A binder for this site on the HTH-type transcriptional regulatory protein GabR from Roseburia faces a mixed chemical problem. Nonpolar side chains on helices and loops lie close to charged and polar groups, and covering the former risks stripping water from the latter without supplying a new partner.

Target sequence: MQPDCRDIKPVYEQITDGIRKMIITHAIPEGEKLPSVRELASKFAVNPNAVRKAYQELEEEGYVCDREGERMAASEKQIAELIRKELLQEFDTVVIRLQNMSVRTEELTGRMWKLAGGSKDFD

Starting minibinder, 69 residues: SLKKLYKEEKKKAKKVLKKNLKKFKKEGNEEGVKIVEELLKEVKAIPDGKRPSTEFLIAVFLMEQQNNQ

This is the structural model for those sequences.
């Protein structure tokens, strides 16, 4: 049982994770303008350095685009590709951990085919 | 489905704002009280099924994060 990761992460990472989730869930629609760091800091008394760093990380990840000095949420197609890439990386990590536990390749592939609803040549 | 999402986001925002209002009043943080009261007025003015502004959503989220520190 892990402790709540929010208690041990830097503040900017917590902000990054929250805004990414809002973009992925469409609470912030694709192409939507994000408020500037200055707008948030002056209007809502929030830490501008943490917001700036979170925006920079979201841009680097591809969830936020910068066009003519304005930050915007990435397109739905871009978001889907980013999510797919992350899920495949997690899948690779889990497969390696299972192999380290002596789960054979044949078992892994057979399990994958059963999950996909397949009864092809594997079975 | 987006209208349902926006209604739920409005509901969450009201919860966060009311919790923060209570906290700021207990702490004697008058600036925080004013900010939350303005945000409560803004969320009440949003028609049902309309999306809260992205600025509003991010502001409420940031306020929630600062409280959970």
């Amino acid at each position: 049982m892990q402790p709540d990761c929010r208690d041990i992460k830097p503040v900017y990472e917590q902000i990054t994770d929250g805004i990414r989730k809002m973009i992925i869930t469409h609470a912030i629609p694709e192409g939507e303008k994000l408020p500037s760091v200055r707008e948030l800091a002056s209007k809502f008394a929030v830490n501008p350095n943490a917001v700036r760093k979170a925006y920079q990380e979201l841009e680097e990840e591809g969830y936020v685009c910068d066009r003519e000095g304005e930050r915007m949420a990435a397109s739905e197609k871009q978001i889907a590709e980013l999510i797919r890439k992350e899920l495949l990386q997690e899948f690779d990590t889990v497969v390696i951990r299972l192999q380290n536990m002596s789960v054979r390749t044949e078992e892994l592939t057979g399990r994958m085919w059963k999950l996909a609803g397949g009864s092809k040549d594997f079975d | 489905s987006l209208k349902k999402l926006y209604k739920e986001e409005k509901k969450k925002a009201k919860k966060v704002l009311k919790k923060n209002l209570k906290k700021f009043k207990k702490e004697g943080n008058e600036e925080g009280v004013k900010i939350v009261e303005e945000l409560l007025k803004e969320v009440k003015a949003i028609p049902d099924g309309k999306r809260p502004s992205t600025e509003f959503l991010i502001a409420v989220f940031l306020m929630e994060q600062q409280n959970n520190q």

The structures and binding effects described here may be plausible, but all are computed and none is measured.

At the start, the binder's third helix supplies most of the interface, lying against target Ile15, Met22, Ile28, Pro35, Leu40 and Phe44. Its second helix also reaches Phe44, and binder Arg51 and Glu55 form salt bridges with target Glu32 and Lys43, respectively. Each round mutates the best design so far and is compared with it. Mutations are always in the binder and are carried forward only where stated.

## Round 1

With Phe61→Ser, Gln66→Thr and Asn68→Arg, all in helix 3, the design ranks lower. It cannot be placed reliably on the target. Binder Phe61 normally covers target Ile15, Gly18 and Met22, whereas Gln66 only grazes the surface and Asn68 has no lasting contact. Trading the ring for a small polar group is therefore the likeliest cause, though it is not tested alone.

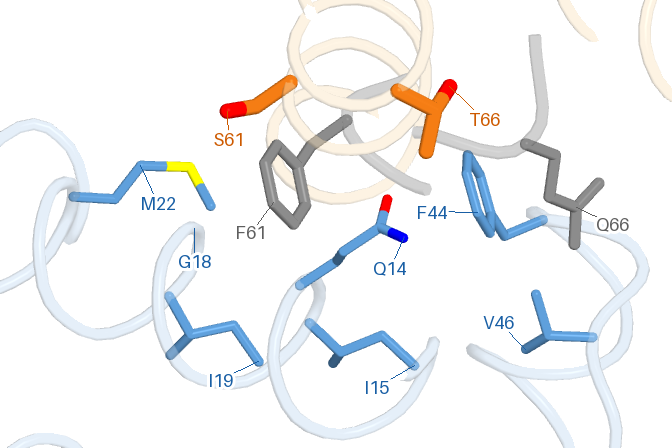
Phe61→Ser and Gln66→Thr near target Ile15, Gly18, Met22 and Val46, with old side chains gray, new ones orange and target residues blue. In every panel, a dashed line is a polar contact in that particular model; some don't hold up in repeat predictions, and the text doesn't count them.

## Round 2

Gly32→Tyr and Leu39→Thr in helix 2, with Gln65→Ile in helix 3, are predicted to be beneficial, and all are carried forward. Binder Tyr32 rests on target Ala45, where glycine offered nothing. Ile65 packs against target Gln14 and Ile15, while the glutamine only brushed Gln14. Binder Phe61 also gains target Ile19, and Gln66 hydrogen-bonds to the target backbone at Ala45 and Asn47. The added packing plausibly outweighs Thr39's lighter contact with target Phe44.

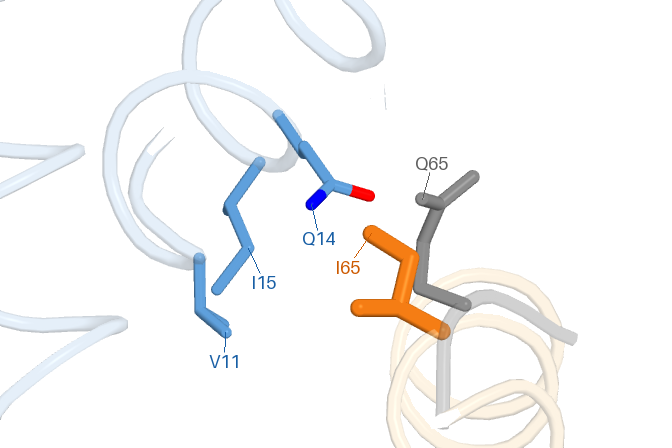
Gln65→Ile beside target Val11, Gln14 and Ile15.

## Round 3

Predicted binding is greatly reduced by Glu55→Gly and Phe61→Tyr, and no dependable pose emerges. Glycine removes the side chain that pairs with target Lys43 and lies on Pro35 and Phe44, and it may also loosen helix 3. Tyrosine lengthens the ring with a hydroxyl that could fit poorly among target Ile15, Ile19 and Met22. Either mutation could be responsible.

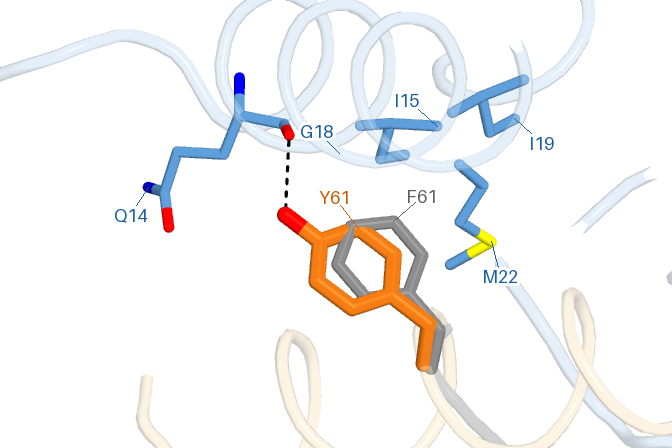
Phe61→Tyr with target Ile15, Gly18, Ile19 and Met22.

## Round 4

The variant carrying Phe24→Trp in helix 1 and Leu62→Gly in helix 3 is expected to be a weaker binder. Its position on the target is uncertain. Binder Phe24 has only a glancing contact with target Ala45, but Leu62 sits among target Ile15, Leu40, Val46 and Val51. Glycine would leave this hydrophobic hollow empty, which probably matters more than the enlarged ring.

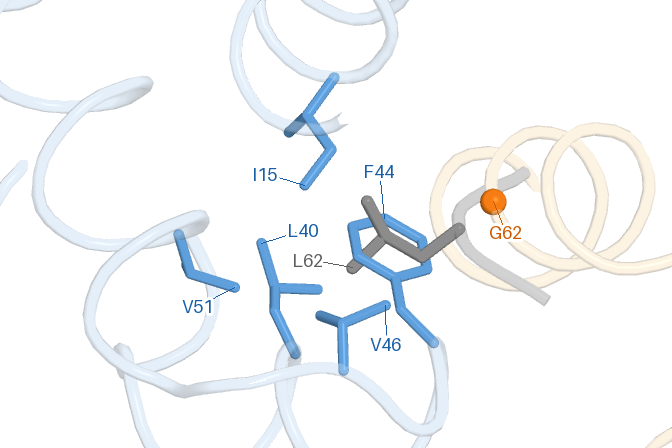
Leu62→Gly amid target Ile15, Leu40, Phe44, Val46 and Val51.

## Round 5

Phe24→Met, Glu55→Ala and Met63→Gln together rank lower. Binder Ala55 still meets target Pro35 but gives up the Lys43 salt bridge and the contact with Phe44. Binder Gln63 keeps the methionine's packing on target Phe44 and adds a hydrogen bond to its backbone, while Met24 remains marginal and Phe61 loses target Ile19. As in round 3, the missing glutamate is a reasonable suspect, even though its removal takes a negative charge away from target Glu39.

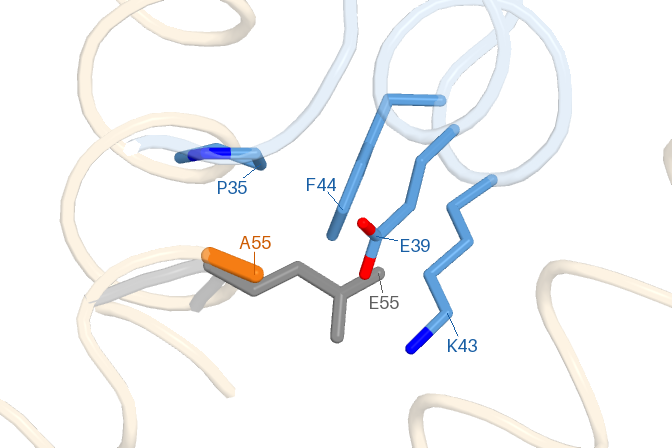
Glu55→Ala near target Pro35, Glu39, Lys43 and Phe44.

## Round 6

After Thr39→Gln, Ala59→Trp and Phe61→Val, the design is predicted to bind worse. Binder Val61 retains target Gly18 and Met22 but no longer reaches Ile15 or Ile19, suggesting that it is too short. Trp59, for all its bulk, packs only on target Phe44, as alanine did, and Gln39 loses touch with the target. Binder Tyr32 and Gln66 both lose their interactions with target Ala45, and scattered gains elsewhere apparently do not compensate.

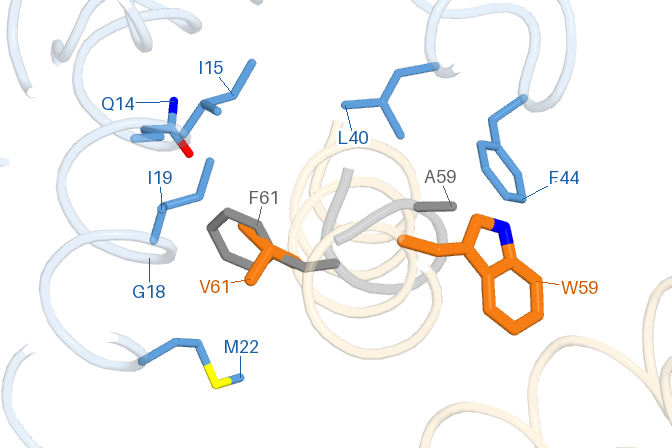
Phe61→Val and Ala59→Trp with target Ile15, Ile19, Met22, Leu40 and Phe44.

## Round 7

Ala59→Leu and Phe61→His improve predicted binding, and the pair enters the best design so far. Binder His61 gives up target Ile19 but still covers Ile15, Gly18 and Met22, and it adds a hydrogen bond to the Gln14 backbone. A compact ring with a polar nitrogen may thus offer a combination that serine, valine and tyrosine cannot. Binder Leu59 packs on target Leu40 and Lys43 in place of Phe44, Leu57 gains target Ala27, and Glu55 is no longer close to the like charge of target Glu39. The two mutations' contributions cannot be separated.

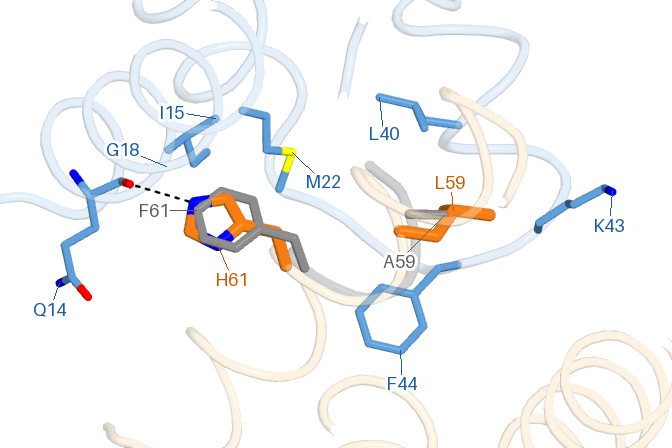
Phe61→His and Ala59→Leu with target Gln14, Ile15, Met22, Leu40 and Lys43.

## Round 8

Two mutations in helix 1, Tyr6→Asp and Lys14→Ile, rank far lower. No reliable pose is obtained. Binder Tyr6 only skims target His26 and Ala27, and Lys14 has no regular partner, so the contacts do not explain a loss this large. An effect on the binder's own fold is possible.

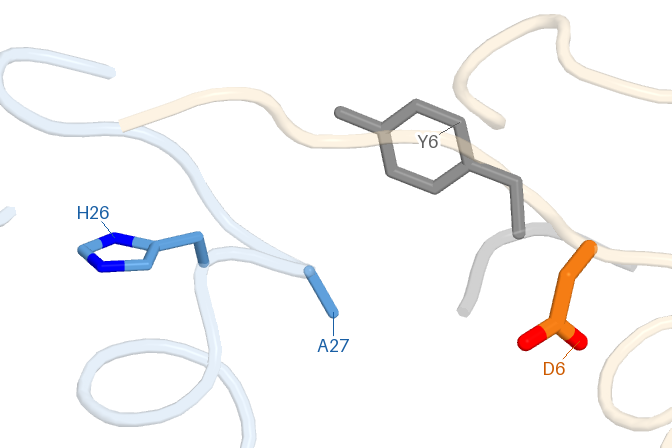
Tyr6→Asp near target His26 and Ala27, with the variant laid onto the earlier design's pose.

## Round 9

Leu5→Met and Leu62→His are predicted to be strongly deleterious, leaving the binding mode unresolved. Binder Leu5 lies on target Thr25 and Ala27, and methionine preserves its nonpolar character. The more drastic change puts a polar ring where Leu62 meets target Ile15, Leu40, Phe44 and Val46. Those side chains offer no hydrogen-bonding partner, so histidine may be ill suited here despite its fit one position earlier.

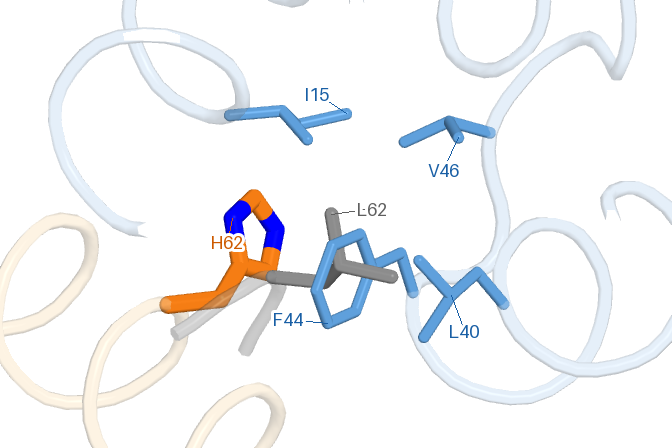
Leu62→His among target Ile15, Leu40, Phe44 and Val46.

## Round 10

Predicted binding is essentially unchanged by Leu2→His and Leu59→Met, which are not retained. Binder His2 packs against target His26, which leucine only grazed, and Glu9 gains target Ala27. Met59 loses the leucine's contacts with target Leu40 and Lys43. Either these changes cancel or the contacts at position 59 contribute little.

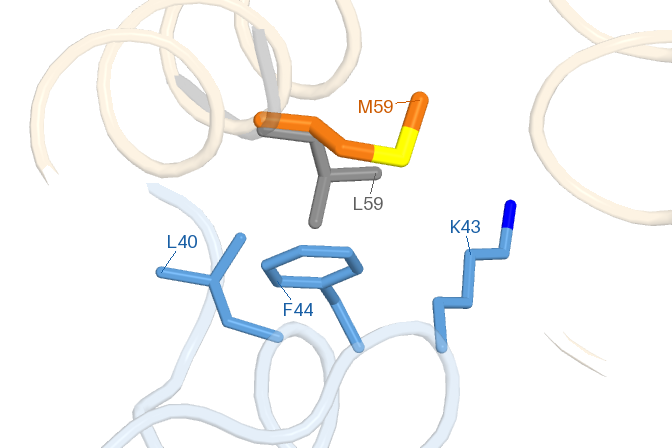
Leu59→Met near target Leu40, Lys43 and Phe44.

## Round 11

The combination of Glu31→Gln, Thr54→Ala and Leu59→Gly ranks higher and becomes the best design so far. Binder Ala54 keeps the threonine's packing on target Ile28 and Glu32 and hydrogen-bonds to Glu32 through its backbone, so the hydroxyl appears dispensable. Gly59 makes only light contact with target Leu40 and Phe44, as does Gln31 with Ala45.

Meanwhile, binder Ile35 packs on target Phe44, Leu62 regains target Val51, and Glu42 forms a salt bridge with target Lys43, although a few other contacts lapse. Smaller side chains may let the helices settle differently, but no single mutation can be credited.

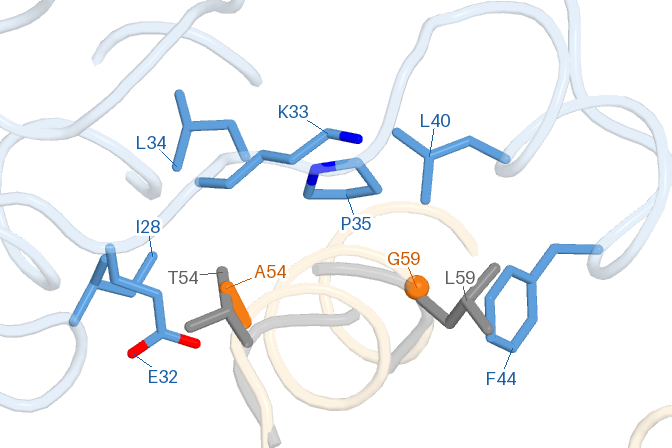
Thr54→Ala and Leu59→Gly with target Ile28, Glu32, Leu40 and Phe44.

## Round 12

With Gln31→Arg and Arg51→Met, the design is expected to be a much weaker binder. In the loop before helix 3, binder Arg51 lies on target Pro29 and pairs with Glu32. Methionine does neither and merely brushes Ala27. Binder Arg31 has just a slight contact with target Ser42, and Ile35 loses target Phe44, while Gln66 gains target Val46. The lost salt bridge and proline packing offer the most direct explanation.

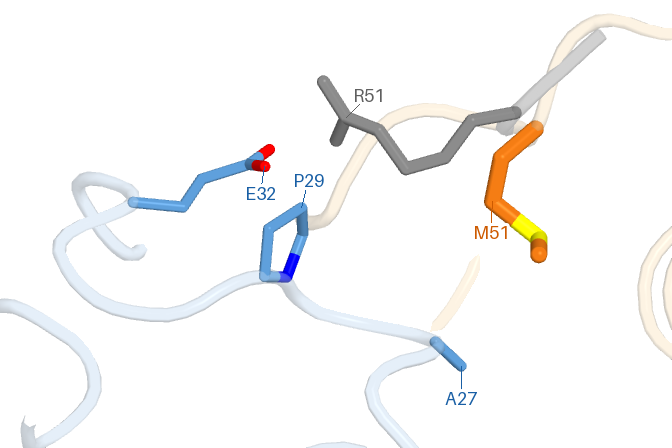
Arg51→Met beside target Ala27, Pro29 and Glu32.

## Round 13

Leu62→Gln and Ile65→Ser reduce predicted binding. Binder Gln62 hydrogen-bonds to target Gln14 but abandons the packing on Ile15, Leu40, Val46 and Val51. Ser65 keeps target Gln14 and loses Ile15. One new hydrogen bond seems a poor exchange for this much hydrophobic contact, in line with the glycine and histidine variants at position 62.

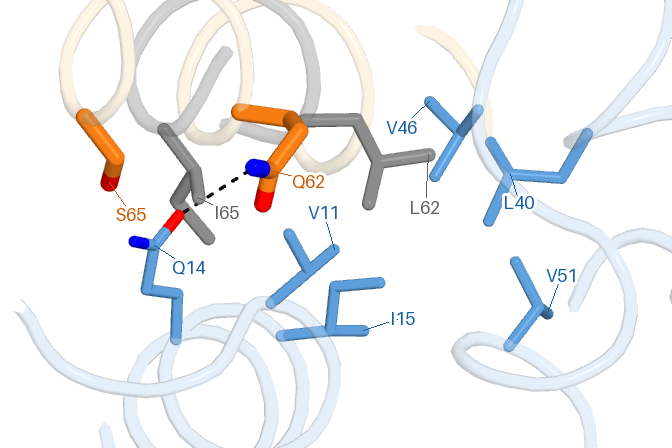
Leu62→Gln and Ile65→Ser with target Gln14, Ile15, Leu40, Val46 and Val51.

## Round 14

A variant with Arg51→Ile, Glu55→Arg and Gln69→Met ranks much lower. Its placement is unreliable. Isoleucine cannot pair with target Glu32, and Arg55 would face target Lys43 with the same charge. The binder's terminal Gln69 has little contact with target Val11 and Gln14, so removing two salt bridges at once is the more probable cause.

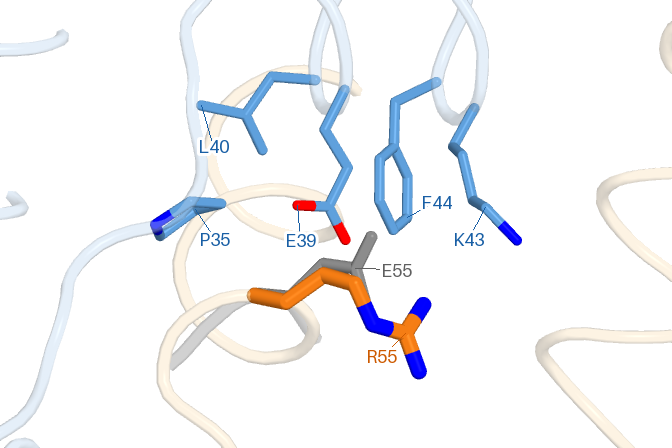
Glu55→Arg near target Pro35, Glu39 and Lys43.

## Round 15

Leu2→Lys and Gln66→Ile yield a design predicted to bind better, and both are kept. Binder Ile66 packs against target Val46, whereas the glutamine by this stage only grazes Ala45 and Val46. Binder Leu62 exchanges target Val51 for Phe44, and Lys2 gives up a faint contact with target His26. The gain plausibly comes from extending the nonpolar face of helix 3, although an exposed lysine could also suit the binder itself.

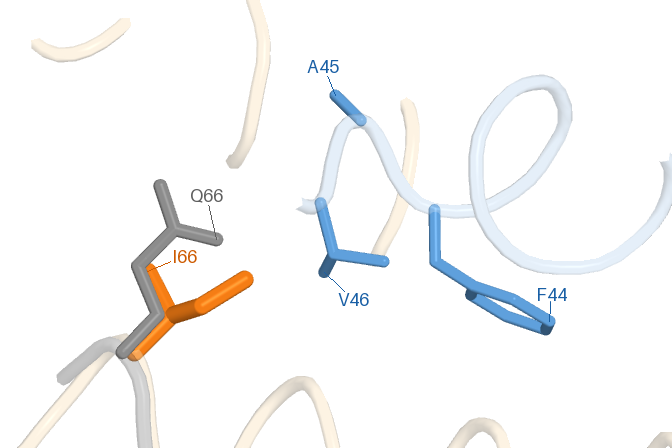
Gln66→Ile beside target Phe44, Ala45 and Val46.

## Round 16

The predicted effect of Glu55→Tyr, Leu57→Ala and Asn68→Asp is severely deleterious. No trustworthy complex results. Tyrosine cannot replace the glutamate's salt bridge with target Lys43, and alanine removes most of the side chain that covers target Met22 and Ala27. Binder Asn68 has only a passing contact with target Arg6. The changes at 55 and 57 could each account for the loss.

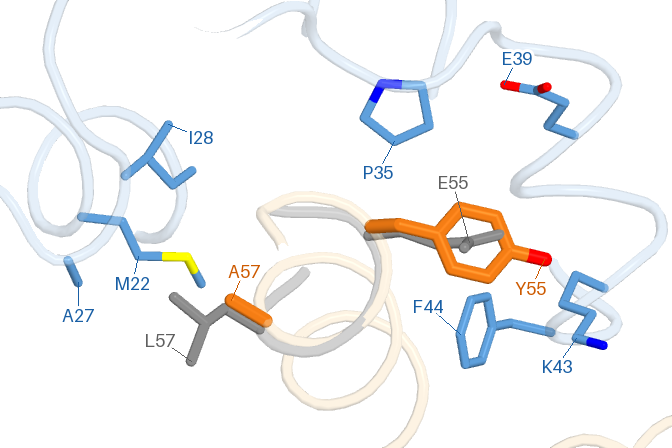
Glu55→Tyr and Leu57→Ala with target Met22, Ala27, Pro35 and Lys43.

## Round 17

Lys15→Arg in helix 1 and Lys50→Glu in the loop before helix 3 rank lower. Neither position contacts the target consistently, before or after mutation, so the interface contacts give no explanation.

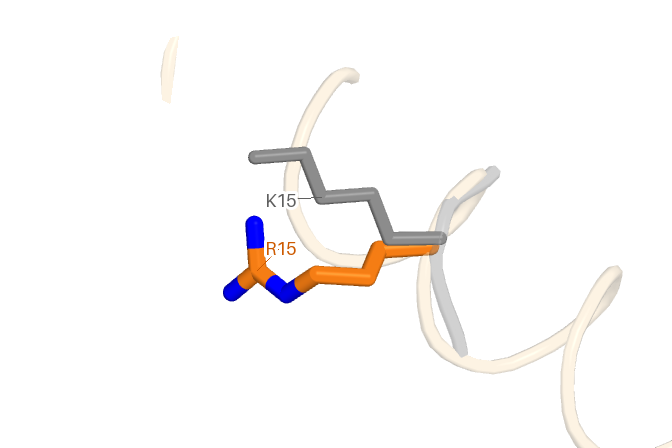
Lys15→Arg, with no target residue close enough to be drawn.

## Round 18

Val36→Thr and Glu38→Asp in helix 2, together with Lys50→Glu, are predicted to be neutral and are not adopted. All three positions remain without a steady target contact. Because Lys50→Glu also appears here, it need not be what lowered the ranking in round 17, though its different companions prevent a firm conclusion.

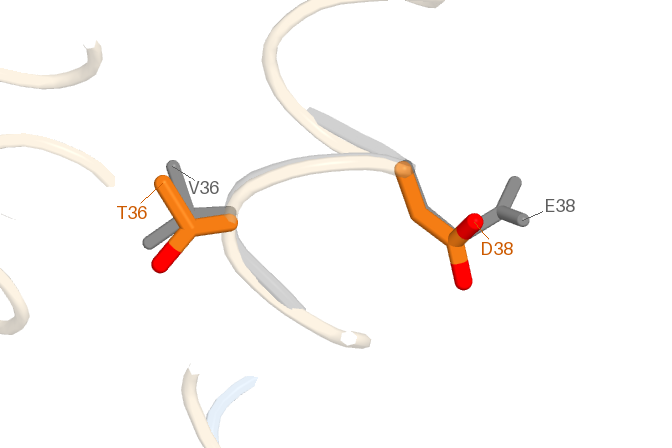
Val36→Thr and Glu38→Asp, neither near enough to the target for any of its residues to be drawn.

## The final design and what the target favors

The best design overall comes from round 15. It ranks far higher than the start and has a confidently predicted interface. It carries Leu2→Lys, Glu31→Gln, Gly32→Tyr, Leu39→Thr, Thr54→Ala, Ala59→Gly, Phe61→His, Gln65→Ile and Gln66→Ile.

Final sequence: SKKKLYKEEKKKAKKVLKKNLKKFKKEGNEQYVKIVEETLKEVKAIPDGKRPSAEFLIGVHLMEIINNQ

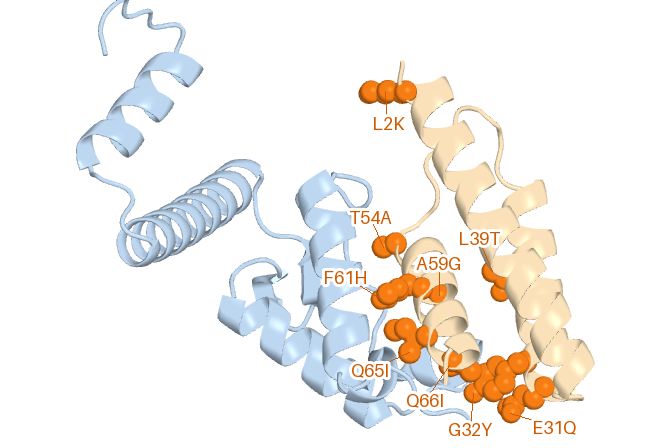
The whole final complex, with the target pale blue, the binder pale orange and side chains that differ from the start as orange spheres.

Since every round combines mutations, preferences at single positions remain inferences. The predictions favor a largely hydrophobic face on binder helix 3. Leu62 fills the hollow formed by target Ile15, Leu40, Phe44 and Val46. Around it, binder Leu57 covers target Met22 and Ala27, Ile58 meets target Ile19, Ile28, Pro35 and Leu40, and Ile65 and Ile66 extend the packing to target Ile15 and Val46. Binder Ile35 and Met63 rest on target Phe44, and Tyr32 packs on target Ala45 and hydrogen-bonds to its backbone.

Polar groups at the interface are favored where they have a specific partner. Binder position 61 suits a compact ring, with histidine both packing and bonding to the backbone of target Gln14. Position 51 suits arginine, opposite target Glu32, and position 55 suits glutamate, which joins binder Glu42 in pairing with target Lys43. Small residues suffice at binder positions 54 and 59.

The predictions argue against glycine or polar residues at binder position 62, against serine, valine or tyrosine at 61, and against removing or reversing the charges at 51 and 55. Positions with little or no target contact also call for care, since mutations there can lower predicted binding.